The target is a cytoplasmic protein from Bowmanella, or possibly one domain of it. Its binding site combines an exposed strand, several aromatic side chains, and neighbouring loops and helical turns.

Target sequence: MQLAVNELKVRSKKLLKEIREGQMPSWLSQSPHVQNEDWQLKHCQTLLARRLGFKDWHHAKQVLSGSLPLEQGADFGTFWYENACGSLVNLWFAHYAQAREMLSDPRYCLYPYKHQFVVAEPVYADILGLPAPDTFDWQRLSRNLLEGYPSEAWDKLALVRLEYKLGRITGC

Starting design, a 76-residue minibinder: SLEDIEEMRELMARYPGIRALYDSEKRTVYIDVSYYHPGMQEVKDEILERGFNVYQVRSEELDRLILEGPSGEVFS

Computed backbone of the complex, before any changes:
Amino acid sequence: MQLAVNELKVRSKKLLKEIREGQMPSWLSQSPHVQNEDWQLKHCQTLLARRLGFKDWHHAKQVLSGSLPLEQGADFGTFWYENACGSLVNLWFAHYAQAREMLSDPRYCLYPYKHQFVVAEPVYADILGLPAPDTFDWQRLSRNLLEGYPSEAWDKLALVRLEYKLGRITGC
Amino acid sequence: SLEDIEEMRELMARYPGIRALYDSEKRTVYIDVSYYHPGMQEVKDEILERGFNVYQVRSEELDRLILEGPSGEVFS
């Protein structure tokens, strides 16, 4: 899986350039490093990883490269979550098998959340900036971001999610 | 179990104003999400971390479950 992780690397370099040129994003303006010329790539990598809902850069790389071990309760962070999801009618499970059973209803998709599992209707995907669940990539995943990990379809959806969360970089 | 019920009571006491129903047979907490509560995501995370499920429901469904649904501990 290379699409999402490579995009994150590119955006980290672009953020560093923007900071050094005095072009600070509004969400970052409260950082103690705002007026410091000591900014380095590793700081931008950490900031973007945390903005995506990962603990740090290593965690973001591990998840987005397809290298996250699934044994012993994988931690996907909050990458597949937005605050608006917390007021939806949806189902949160501590145990995978129970969440998986809900996918017999074709309206539902399964999302990881930290070490837990969320089963939700299409509005959840819409809030995340994802395509509707009847699209090709969702169908290749069987609407299941846990069992579809790692895969090309997962990577494509992760790229869409990442681009939505971080916004499009100007100057294409 | 009685230990699970007491644990749930202690947890929910830290989040007054969250309407919920605990179903011990399903190990599931039905939580009313019809309104904003500043501790809402925190309590859901704690419930999930302890191995219980969370079903987010609207007030009408919670009212129905309390009256007609599983026997369980009610919080508010």

All structures here were predicted, and every binding outcome was computed from them rather than measured.

At the start, the binder's third strand paired with the target's backbone at Asn90 and Trp92. Its second helix lay against the target's Tyr81, Trp92, Phe93, Tyr113, Lys114 and Gln116, while its loops reached target Ser87 and Val89.

## Leucine at 51

The first variant put leucine in place of Gly51, a binder loop residue that grazed the target's Ala94 and His95. The prediction was that, should the binder carry this change, its affinity would fall far below the starting design's.

The variant could not be placed reliably on the target. The loop may need glycine's small size or unusual backbone angles.

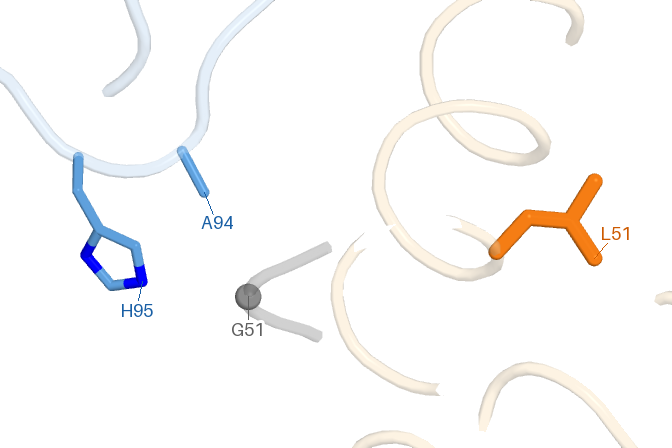
Leucine (orange) in place of Gly51 (gray), overlaid on the starting pose near target Ala94 and His95 (blue). These views use one predicted model apiece and draw its polar contacts as dashes; the text goes by what most predictions agree on, which may be fewer bonds.

## Histidine at 58

Histidine went in place of Arg58, a binder loop residue that hydrogen-bonded to the backbone of target Ser87 and rested on Val89. Carrying it, the binder was about level in predicted binding with the starting design, which remained the current lead.

Histidine made both contacts too, suggesting that they did not require arginine's length or charge.

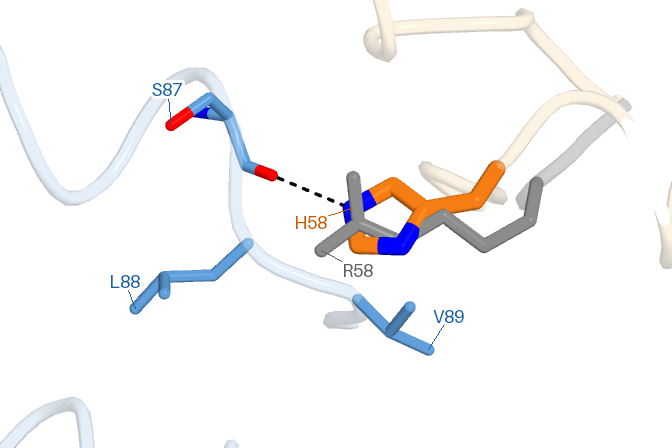
Histidine in place of Arg58, with target Ser87, Leu88 and Val89.

## Methionine at 48

On the binder's second helix, methionine went in place of Leu48, which nestled against target Trp92, Phe93 and Gln116. Here the change sharply lowered predicted binding.

Methionine still reached Trp92 and Gln116 but lost Phe93. Both side chains are hydrophobic, so leucine's branched shape probably mattered.

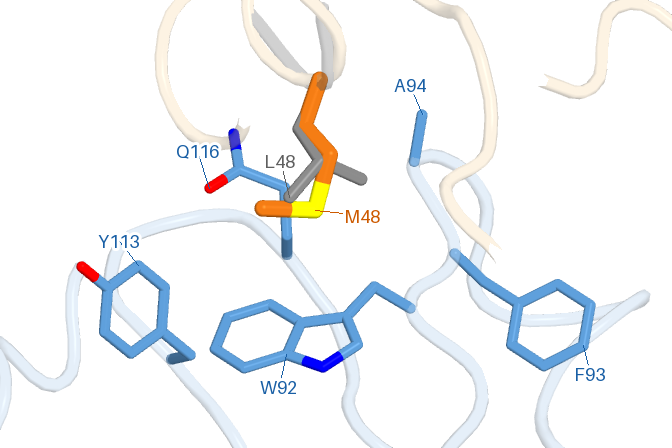
Methionine in place of Leu48, with target Trp92, Phe93 and Gln116.

## Leucine at 52

This variant had leucine in place of Phe52, a binder loop residue in faint contact with target Ala94. Predicted binding more or less stayed put, and the change was not kept.

Leucine skimmed Ala94 just as lightly, so this side chain seemed to contribute little to the interface.

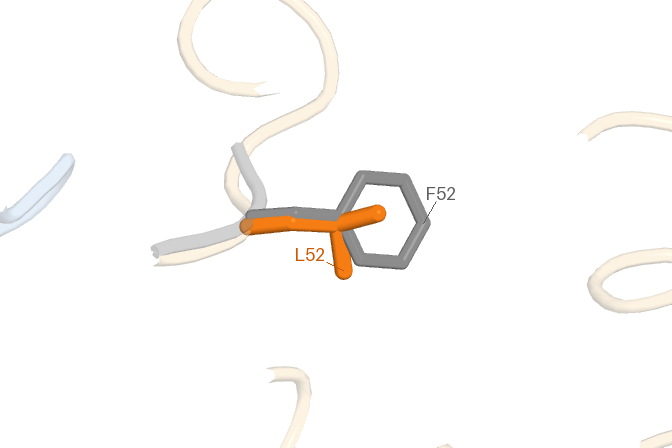
Leucine in place of Phe52, with no target residue near enough to show.

## Arginine at 40

Arginine went in place of Met40, which sat on the binder's second helix without any consistent target contact. With this change, the modelled interaction was reinforced, and the variant became the current lead.

Arg40 hydrogen-bonded to the backbone of target Gly86, and binder Gln56 settled against the same glycine. Arginine's long side chain ends in donors suited to a backbone carbonyl, which likely supplied an anchor that methionine could not.

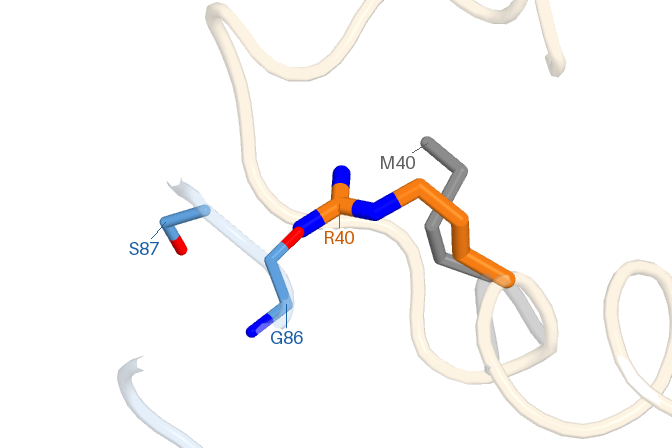
Arginine in place of Met40, with target Gly86 and Ser87.

## Glutamine at 48

With Arg40 carried forward, glutamine went in place of Leu48, the binder's contact with target Trp92, Phe93 and Gln116. Versus the current lead, this variant was predicted to bind far worse.

No dependable pose emerged from which to read contacts. A polar amide is costly to bury, and plausibly made a poor substitute beside two aromatic rings.

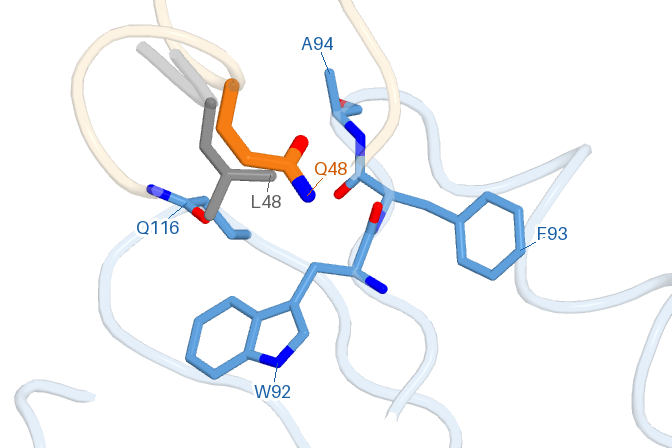
Glutamine in place of Leu48, with target Trp92, Phe93, Ala94 and Gln116.

## Alanine at 33

Alanine went in place of Val33, a binder loop residue that leaned on target Ser87. With alanine there, affinity was expected to fall steeply.

The smaller side chain only brushed target Ser87 and Leu88. Binder Arg40 also lost its hydrogen bond to Gly86, and binder Gln56 lost contacts with target Cys85 and Gly86. Valine's bulk may have kept this corner of the interface aligned.

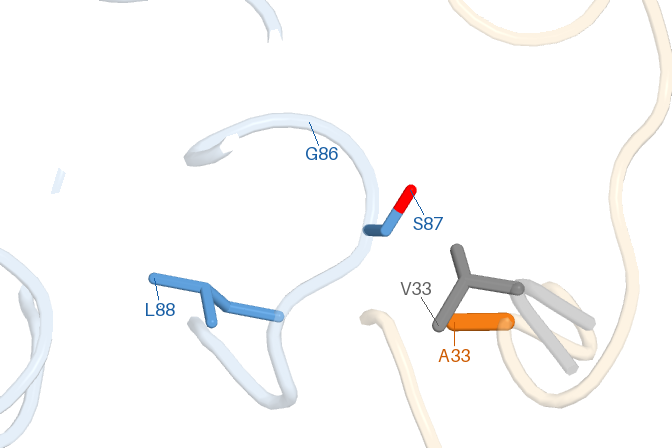
Alanine in place of Val33, with target Gly86, Ser87 and Leu88.

## Isoleucine at 33

Next came isoleucine in place of Val33, enlarging the binder side chain that met target Ser87. Carrying it, the binder was badly impaired in predicted binding relative to the current lead.

Isoleucine made no lasting target contact. Binder Tyr35 and Lys44 reached target Ser87 and Gly86 respectively, but the same Arg40 and Gln56 contacts vanished as with alanine. Since both shrinking and enlarging it hurt, valine appeared to be a close fit.

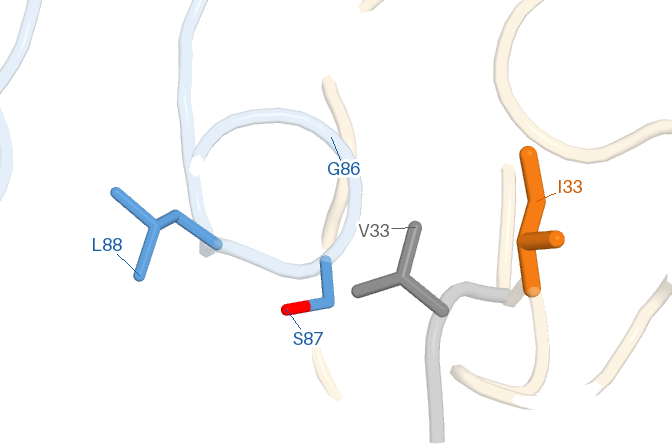
Isoleucine in place of Val33, with target Gly86, Ser87 and Leu88.

## Isoleucine at 44

On the binder's second helix, isoleucine went in place of Lys44, which had only glancing contact with target Tyr81, Gly86 and Trp92. Here the change raised predicted binding, and the current lead now carried both Arg40 and Ile44.

Ile44 pressed against Trp92, as did binder Gln41 and Val54. Binder Gln56 gave up backbone hydrogen bonds to target Cys85 and Leu88 and its packing against Gly86, but settled against Leu88. The gain probably came from enclosing the tryptophan ring more snugly, with a hydrophobic neighbour replacing a charged one.

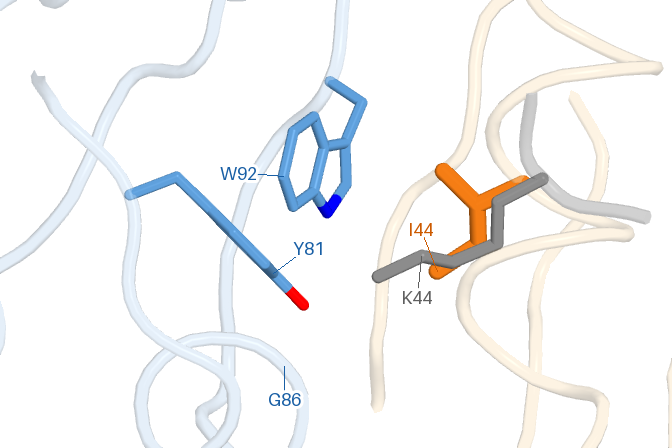
Isoleucine in place of Lys44, with target Tyr81, Gly86 and Trp92.

## Aspartate at 49

Aspartate went in place of Glu49, a binder helix residue just within reach of target Gln116. Computed binding stayed roughly where it was, and the current lead stood.

Asp49 formed a hydrogen bond to Gln116. A bond at the rim must compete with water, which may be why it added so little.

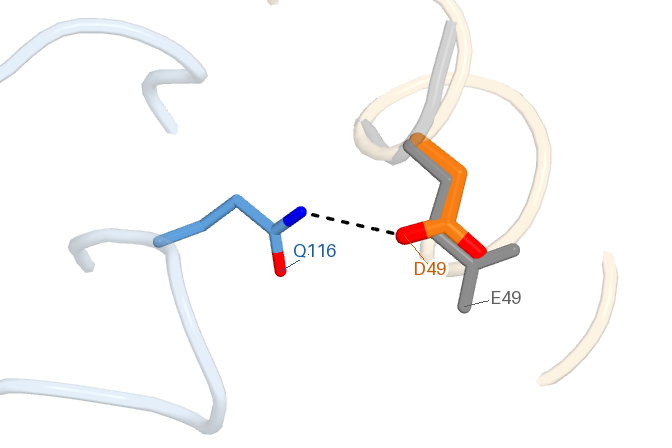
Aspartate in place of Glu49, with target Gln116.

## Phenylalanine at 56

On the binder's third strand, phenylalanine went in place of Gln56. Besides pairing backbones with target Asn90, the glutamine hydrogen-bonded to Gly86, Asn90 and Trp92 and lay against Leu88, Val89, Asn90 and Trp92. Owing to this change, the modelled interaction was severely undermined.

Only the backbone pairing and the packing against Trp92 survived at this position. Phenylalanine cannot reproduce an amide's hydrogen bonds, and losing that network was the likely cause.

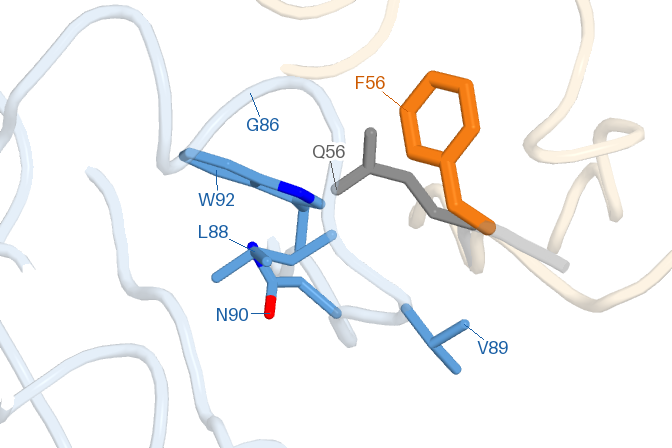
Phenylalanine in place of Gln56, with target Gly86, Leu88, Val89, Asn90 and Trp92.

## Isoleucine at 48

Isoleucine in place of Leu48 moved the branch point of the binder side chain facing target Trp92, Phe93 and Gln116. Versus the current lead, it was predicted to bind worse.

Isoleucine kept Trp92 and Gln116 and added target Tyr113 but, like methionine, lost Phe93. Its penalty was milder than methionine's or glutamine's, yet all three results suggested a hydrophobic niche shaped for leucine.

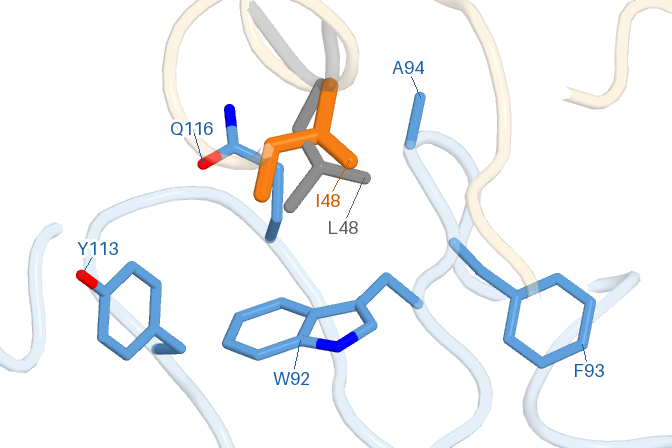
Isoleucine in place of Leu48, with target Trp92, Phe93, Tyr113 and Gln116.

## Leucine at 49

Leucine went in place of Glu49, the binder residue that skirted target Gln116. Affinity was predicted to hold about steady, and the change was not adopted.

Leucine scarcely met Gln116 either. Together with aspartate, it pointed to a tolerant position at the edge of the interface.

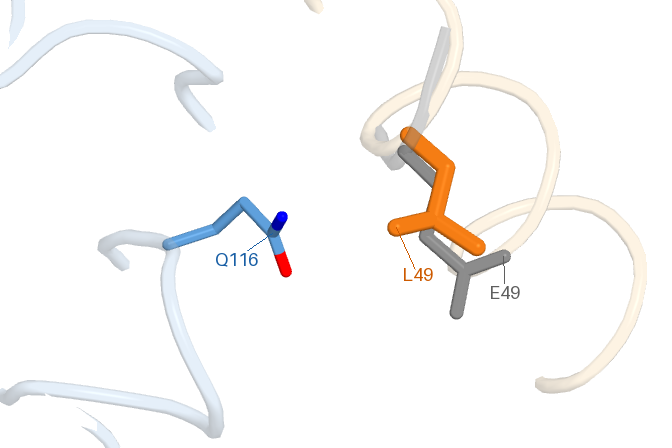
Leucine in place of Glu49, with target Gln116.

## Valine at 53

Valine went in place of Asn53, a binder strand residue that rested on target Phe93 and hydrogen-bonded to Gln98 and the backbone of Ala94. Carrying valine, the binder was weaker in predicted binding than the current lead.

The Phe93 contact remained, but both hydrogen bonds disappeared. Valine generally suits strands, but that apparently did not make up for the missing amide.

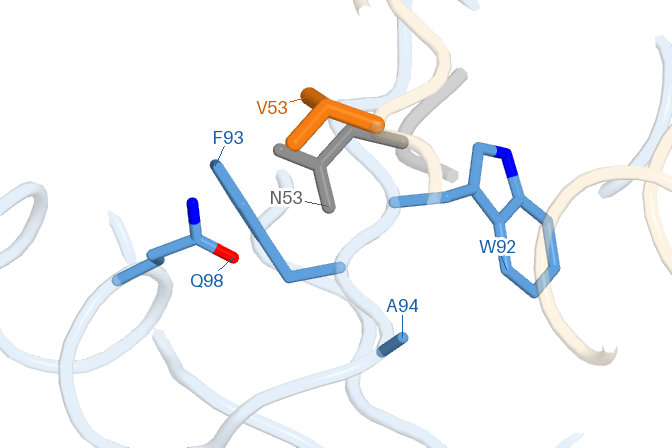
Valine in place of Asn53, with target Trp92, Phe93, Ala94 and Gln98.

## Arginine at 55

Arginine went in place of Tyr55, a binder strand residue lying across target Leu91 and Phe93. Here the change kept predicted binding about steady, and the current lead was retained.

Arginine held on to Leu91 but not Phe93. Its long aliphatic stem may have replaced enough of the ring's packing.

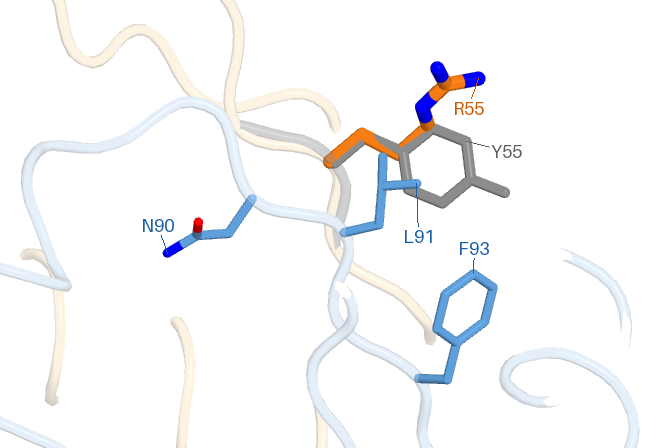
Arginine in place of Tyr55, with target Asn90, Leu91 and Phe93.

## What the predictions favor

The best design carried arginine in place of Met40 and isoleucine in place of Lys44. It was predicted to bind far better than the start, with a confidently modelled interface.

Final sequence: SLEDIEEMRELMARYPGIRALYDSEKRTVYIDVSYYHPGRQEVIDEILERGFNVYQVRSEELDRLILEGPSGEVFS

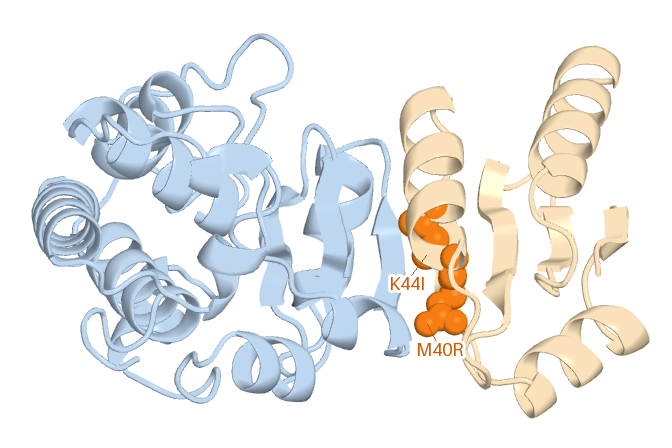
The final complex, with the target pale blue, the binder pale orange, and binder Arg40 and Ile44 as orange spheres.

The predictions favor a binder that pairs a strand with target Asn90 and Trp92, here through Gln56 and Val54, and covers Trp92 with well-fitted hydrophobic side chains: isoleucine at 44 and leucine at 48, the latter also reaching target Phe93.

Around that core, they favor hydrogen bonds from the binder's Arg40, Asn53 and Gln56, along with valine at 33 and glycine at 51 in the loops. Binder Gln41 and Asp45 made polar contacts with the target's Tyr81, Tyr113 and Lys114 patch, though neither was varied. Binder positions 49, 52, 55 and 58 tolerated the changes tried, without clear gain.

On the binder, the predictions argue against reshaping Leu48 or making it polar, resizing Val33, adding bulk at Gly51, and trading the amides at 53 and 56 for hydrophobic side chains.